# Designing a minibinder against NfuA

The target was the Fe/S biogenesis protein NfuA from Planctomycetota.

Target sequence: MPTPAIDPALAHLEPHVRRVIDEFRPYILADGGDIEFLGIDARRMVRVRLKGACVGCPASFNTLQMGLERLMLAQVPSVRGVENSP

Starting binder sequence: HEEEEEEEAIEIILRIILRVLDSLMDRIVRELRRRRENGEDDDEDERLRRALIFLLHLYFFFERMLRRIRRRRRQ

In silico complex, binder last:
Amino acid sequence: MPTPAIDPALAHLEPHVRRVIDEFRPYILADGGDIEFLGIDARRMVRVRLKGACVGCPASFNTLQMGLERLMLAQVPSVRGVENSP
Amino acid sequence: HEEEEEEEAIEIILRIILRVLDSLMDRIVRELRRRRENGEDDDEDERLRRALIFLLHLYFFFERMLRRIRRRRRQ
Repeated sequence: MPTPAIDPALAHLEPHVRRVIDEFRPYILADGGDIEFLGIDARRMVRVRLKGACVGCPASFNTLQMGLERLMLAQVPSVRGVENSP
Repeated sequence: HEEEEEEEAIEIILRIILRVLDSLMDRIVRELRRRRENGEDDDEDERLRRALIFLLHLYFFFERMLRRIRRRRRQ
């Protein structure tokens, strides 16, 4: 399991970012997927990987990513967004 | 055939609902960003966050309905 790649200047954001991801995870699990936290880069982007077998619903991953991004921006204003890295 | 036309109409309605919810959530996000840039951290900020979370719950409820109807129509 790779260690999250977090920019040292943003390390204080990690517990807040993880809390938002955990809060959002039930929506992803309900779709038969999961989410992996990959890190926070110097651009202040939260990197994640959306996983799972969601047969016939590629748009569902985009919808989940946008929902997560909205929640993240609302709760952790220091980040600029969420990026899915398949 | 009558059931298929009803489901098609429901799909259109659901798409409209999701578009409205999307717009409302965008407005809330923009306002939360503006308030935080101005250093406003009060009861209104918390109310907006709770509203956003509620709208997200509602959004995913209708999105799942839309997805189920679309799957049935393609079978």

All structures and binding effects described here were computed, not measured.

## 1. E63->P

E63, in the binder's second helix, rested against target T63. Replacing it with proline made predicted binding far stronger, and this mutant became the working design.

P63 had no lasting contact with the target, but the interface rearranged. Binder R49, L52 and I53 gained contact with target A74, while binder L32 and R36 lost their links to it and binder D26 lost its salt bridge to target R70. Proline tends to bend or interrupt a helix, so it may have helped indirectly by reseating helix 2.

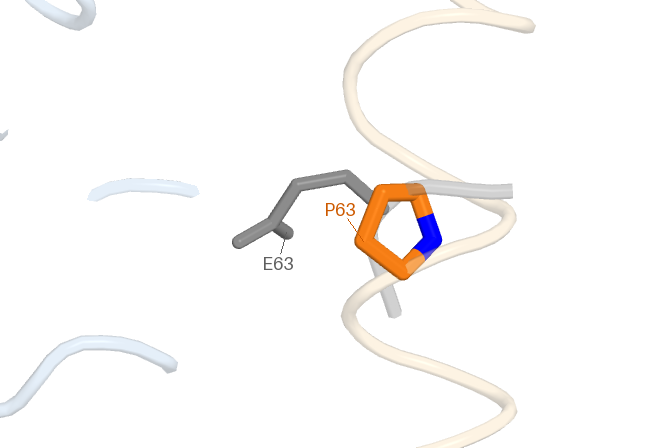
E63->P, with the old side chain gray and the new one orange; target residues, blue in these close-ups, are too distant to be drawn here. In every panel, a dashed line is a polar contact in that particular model; the text follows the consensus of the predictions, so the two can differ.

## 2. R67->L

Binder R67, further along helix 2, formed a salt bridge with target D31 and a hydrogen bond to the backbone of target A30. With leucine there, predicted affinity was much lower.

L67 kept no regular hold on the target, and binder R64 stopped lying against target Y27. A hydrocarbon side chain can supply neither of arginine's polar interactions, which probably explains the loss.

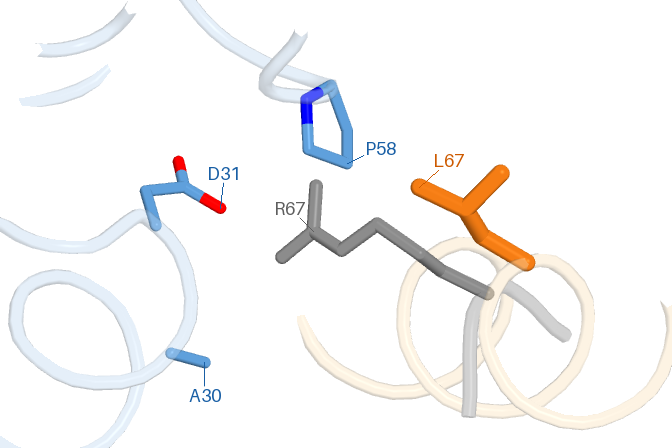
R67->L with target A30, D31 and P58.

## 3. F61->R

Binder F61, also in helix 2, only grazed target Y27. The arginine mutant was a far poorer predicted binder.

It could not be placed reliably on the target. So light a contact hardly explains this; the phenylalanine may also have supported the binder's own fold.

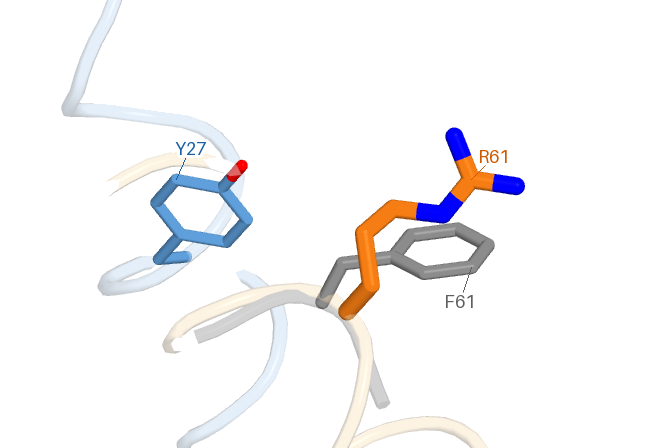
F61->R beside target Y27.

## 4. F60->L

Binder F60 sat among target F24, Y27, T63, L64 and G67, a largely nonpolar patch. Leucine was predicted to destabilize the complex severely.

L60 reached the same residues except G67, and the binder shifted. Binder R49 and L52 left target A74 and binder I53 left target L71, while helix 1 picked up contacts, including binder D26 with target R70. The larger, flat aromatic ring apparently filled the patch in a way leucine could not.

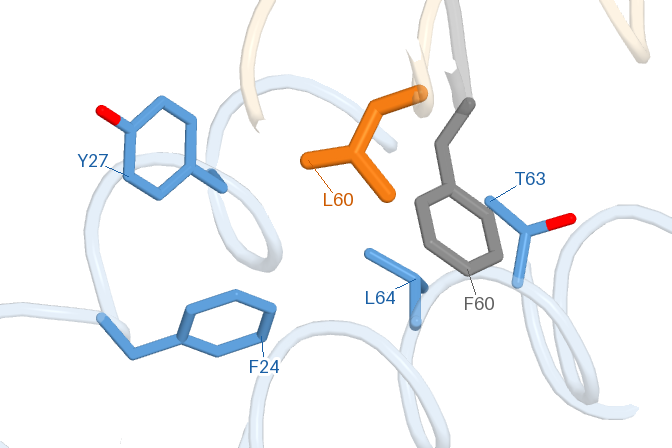
F60->L among target F24, Y27, T63 and L64.

## 5. I53->M

Binder I53, in helix 2, lay against L71, A74 and Q75 on a target helix. Predicted affinity decreased sharply with methionine.

No dependable binding geometry emerged. Methionine is also hydrophobic but reaches further, so a poor fit in the available space is a plausible cause.

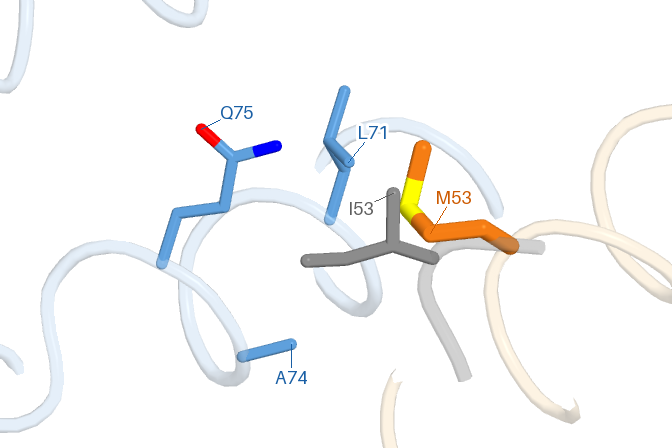
I53->M with target L71, A74 and Q75.

## 6. R67->I

This mutation exchanged binder R67, the partner of target D31 and the A30 backbone, for isoleucine. Predicted binding was much weaker.

Like leucine, isoleucine found no lasting partner on the target. The two isomers fared alike, suggesting that the missing charge and reach mattered more than the branching.

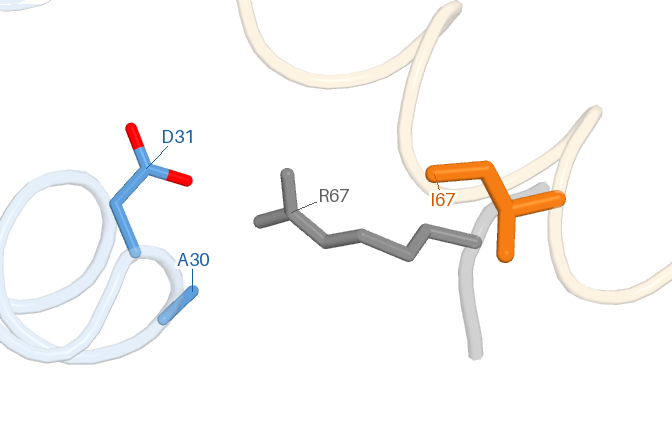
R67->I near target A30 and D31.

## 7. L52->F

Binder L52, in helix 2, contacted target R70 and A74. Phenylalanine gave a far lower predicted affinity.

The binder moved, and F52 met target G67 and L71 instead. Binder M25 lost target R70, and binder R49 and I53 lost target A74. Binder D41 gained a salt bridge with target R19, but binder R49, now against target E23, came close to that same positive charge. The ring was probably too bulky for the original seat.

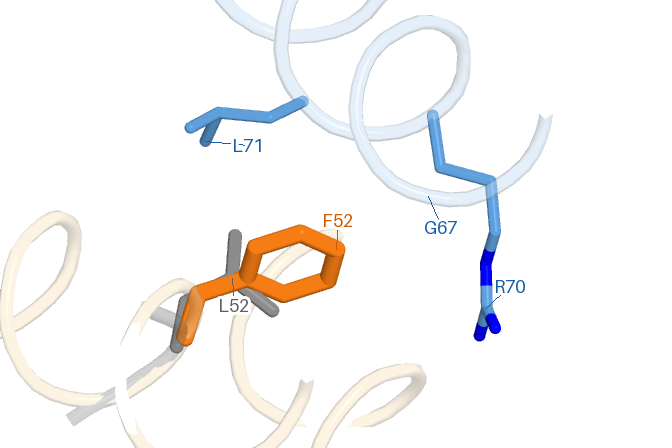
L52->F with target G67, R70 and L71.

## 8. M25->R

M25, in the binder's first helix, leaned on target R70. The arginine substitution was predicted to destabilize the complex greatly.

The mutant had no well-defined placement. Methionine can lie along the hydrocarbon part of an arginine, whereas a second arginine would likely bring repulsion between like charges.

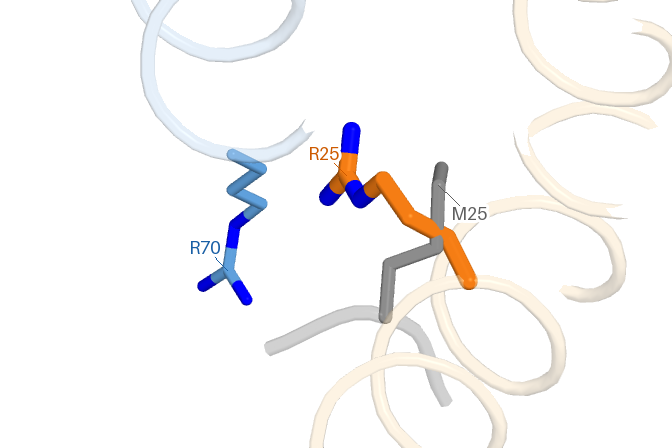
M25->R beside target R70.

## 9. I53->S

Here binder I53, which touched target L71, A74 and Q75, became serine. The result was a much poorer predicted binder.

S53 formed a hydrogen bond with target Q75 but gave up the nonpolar contacts, and binder R64 lost its packing against target Y27. In this working design, the polar bond apparently did not make up for the lost packing.

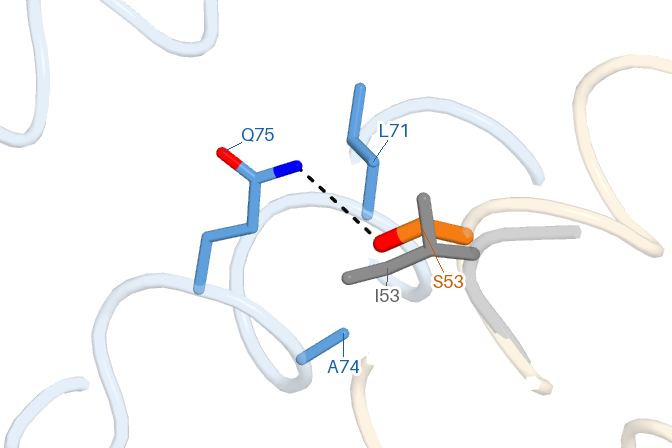
I53->S with target L71, A74 and Q75.

## 10. R67->M

Methionine was next to replace binder R67 and its links to target A30 and D31. Predicted affinity decreased, though less than with leucine or isoleucine.

M67 reached P58 in a target loop. Its long, flexible chain may have recovered some packing there, but it could not replace the salt bridge or backbone hydrogen bond.

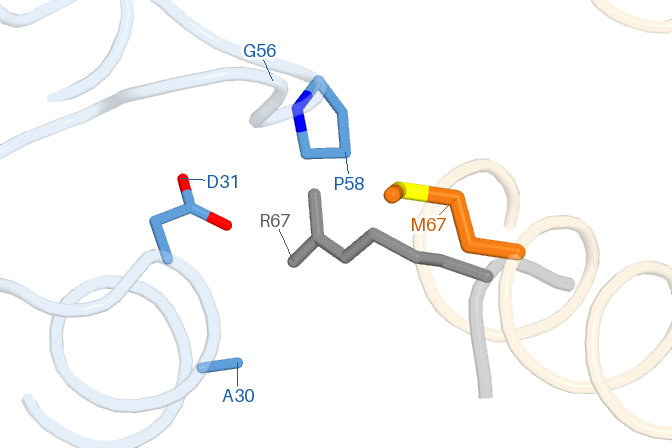
R67->M with target A30, D31, G56 and P58.

## 11. R64->K

Binder R64, in helix 2, formed a salt bridge with target D31, donated a hydrogen bond to the backbone of target Y27, and lay against Y27 and A30. Lysine made predicted binding far weaker.

The model could not settle on a bound arrangement, although the charge was preserved. Arginine's flat guanidinium group can donate hydrogen bonds in several directions, and lysine's single amino group probably could not serve both partners.

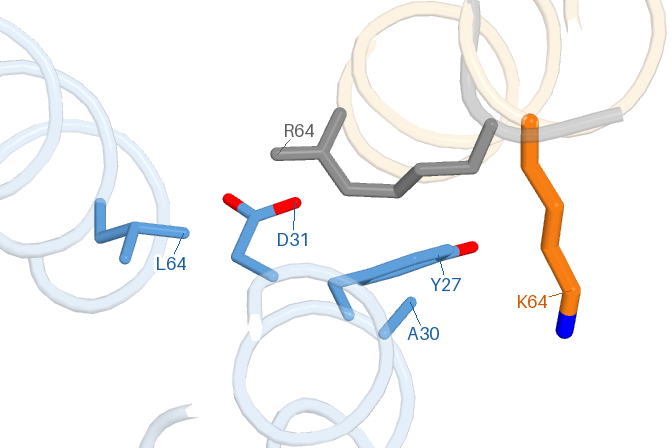
R64->K with target Y27, A30, D31 and L64.

## 12. R36->E

Binder R36, in helix 1, donated a hydrogen bond to the backbone of target L73 and touched target P77 in the following loop. Predicted affinity was lower with glutamate.

E36 did not engage the target consistently. Backbone carbonyls near the end of a helix suit a positive hydrogen-bond donor, so a shorter, negative side chain was likely a mismatch.

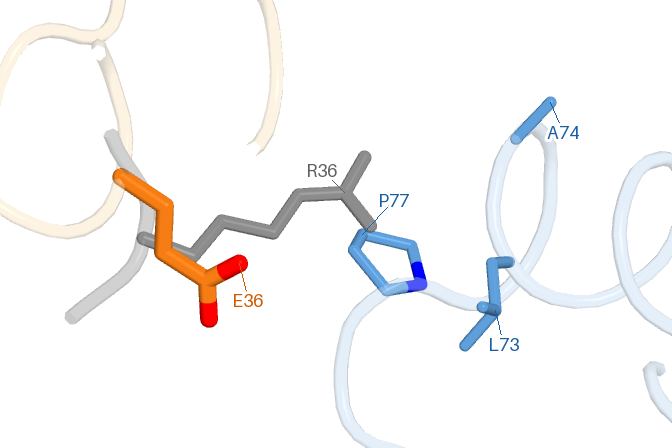
R36->E near target L73, A74 and P77.

## 13. H57->F

Binder H57, in helix 2, rested against target E23 and Y27 and formed hydrogen bonds with both. With phenylalanine, predicted affinity decreased steeply.

The mutant's position on the target was uncertain. Phenylalanine keeps an aromatic ring but lacks histidine's nitrogens, suggesting that the hydrogen bonds were important here.

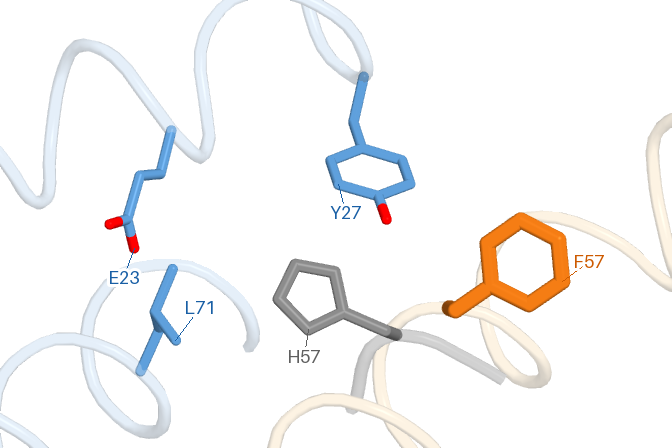
H57->F with target E23, Y27 and L71.

## 14. L56->V

Binder L56, in helix 2, touched target F24, G67, R70 and L71. Valine was predicted to stabilize the complex, and the working design now carried E63->P/L56->V.

V56 retained only target R70 and L71, but binder H57 gained contact with target L71 and binder F61 settled against target Y27. The shorter side chain may have let its neighbors sit closer, so a residue's own contacts need not tell the whole story.

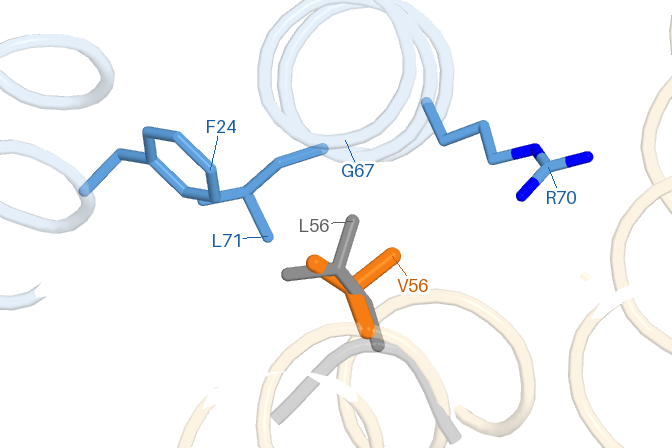
L56->V among target F24, G67, R70 and L71.

## 15. F60->A

Binder F60, still nestled among target F24, Y27, T63, L64 and G67, was cut back to alanine. Predicted binding became much weaker.

A60 touched only target Y27. Binder V56 traded target L71 for G67, and binder R33 lost its bonds to target E69 and the R80 backbone, although binder D26 regained target R70. As with leucine, the patch was probably left underfilled.

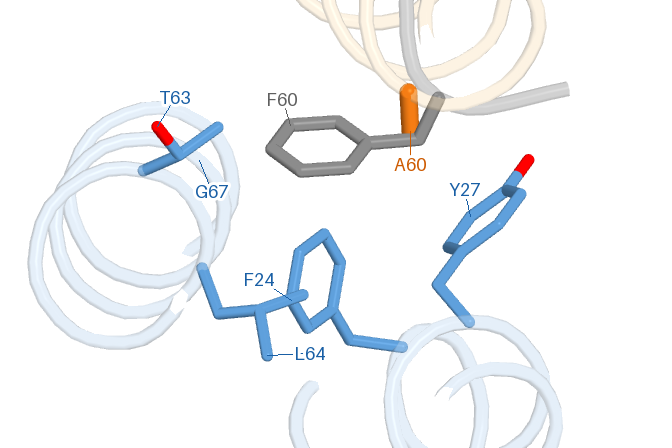
F60->A among target F24, Y27, T63, L64 and G67.

## 16. I53->S

Serine was tried again at binder I53, now with V56 present; the isoleucine still touched target L71, A74 and Q75. Predicted affinity was essentially unchanged, and the mutation was not kept.

S53 again formed a hydrogen bond with target Q75. This time binder R64 kept its packing against target Y27, and binder R49 gained target P77. The contrast with mutant 9 suggests that valine at 56 made the interface less dependent on I53.

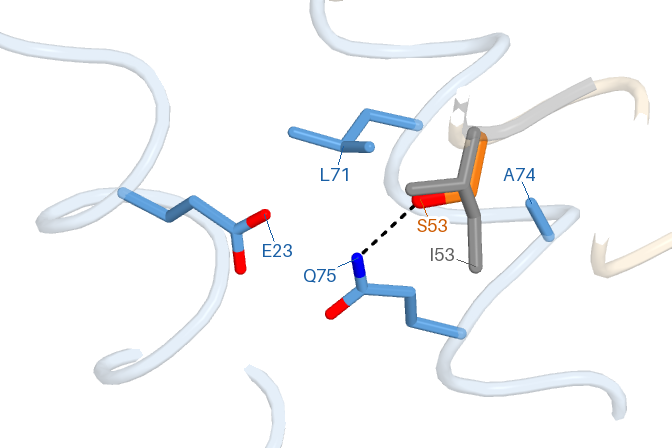
I53->S with target E23, L71, A74 and Q75.

## 17. R50->A

Binder R50, in helix 2, had no persistent contact with the target. Alanine left predicted binding about the same, and the working design kept its arginine.

A50 did not engage the target either, so this side chain probably contributed little to the interface.

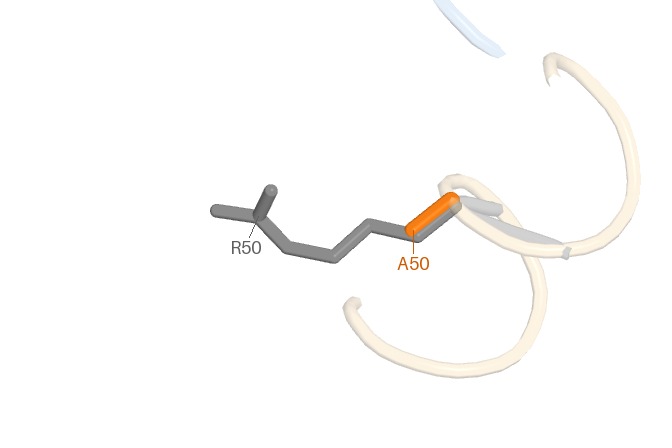
R50->A, with no target residue near enough to be drawn.

## What the predictions favor

The best design carried E63->P/L56->V and was a far better predicted binder than the starting one.

Final sequence: HEEEEEEEAIEIILRIILRVLDSLMDRIVRELRRRRENGEDDDEDERLRRALIFLVHLYFFFPRMLRRIRRRRRQ

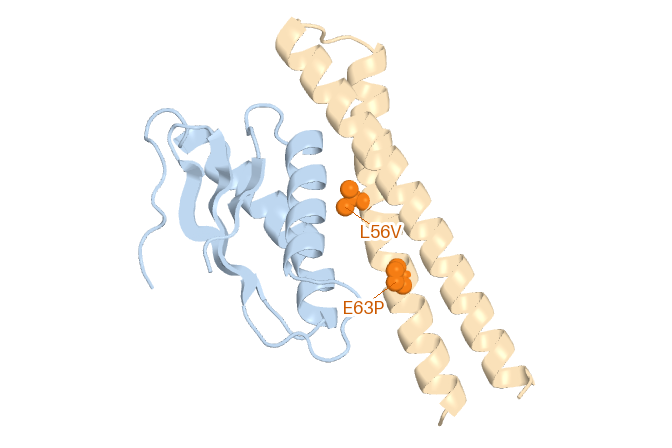
The final complex, with the target pale blue, the binder pale orange and the side chains changed from the start as orange spheres.

The predictions favor a hydrophobic core on binder helix 2. Position 60 preferred phenylalanine over smaller residues for the patch around target F24, Y27 and L64, and position 61 preferred it over arginine. Along target R70, L71 and A74, compact side chains did well: leucine over phenylalanine at 52, valine over leucine at 56, and isoleucine over methionine at 53. Serine at 53 was tolerated only alongside V56. Proline was favored over glutamate at 63, probably through backbone shape, while position 50 accepted alanine.

Around that core, the predictions favor specific polar groups: binder H57 for target E23 and Y27, and binder R64 and R67 for target D31 and nearby backbone carbonyls. On helix 1, they favor methionine at 25 against target R70 and arginine at 36 for the target backbone around P77. Binder D22 and R33 also formed salt bridges, with target R70 and E69 respectively, but were not tested.

The changes to avoid, on these predictions, are shrinking F60, enlarging L52, lengthening I53, placing a positive charge at 25 or 61, reversing the charge at 36, and making 57 or 67 nonpolar. At 64, even lysine was a poor substitute for arginine.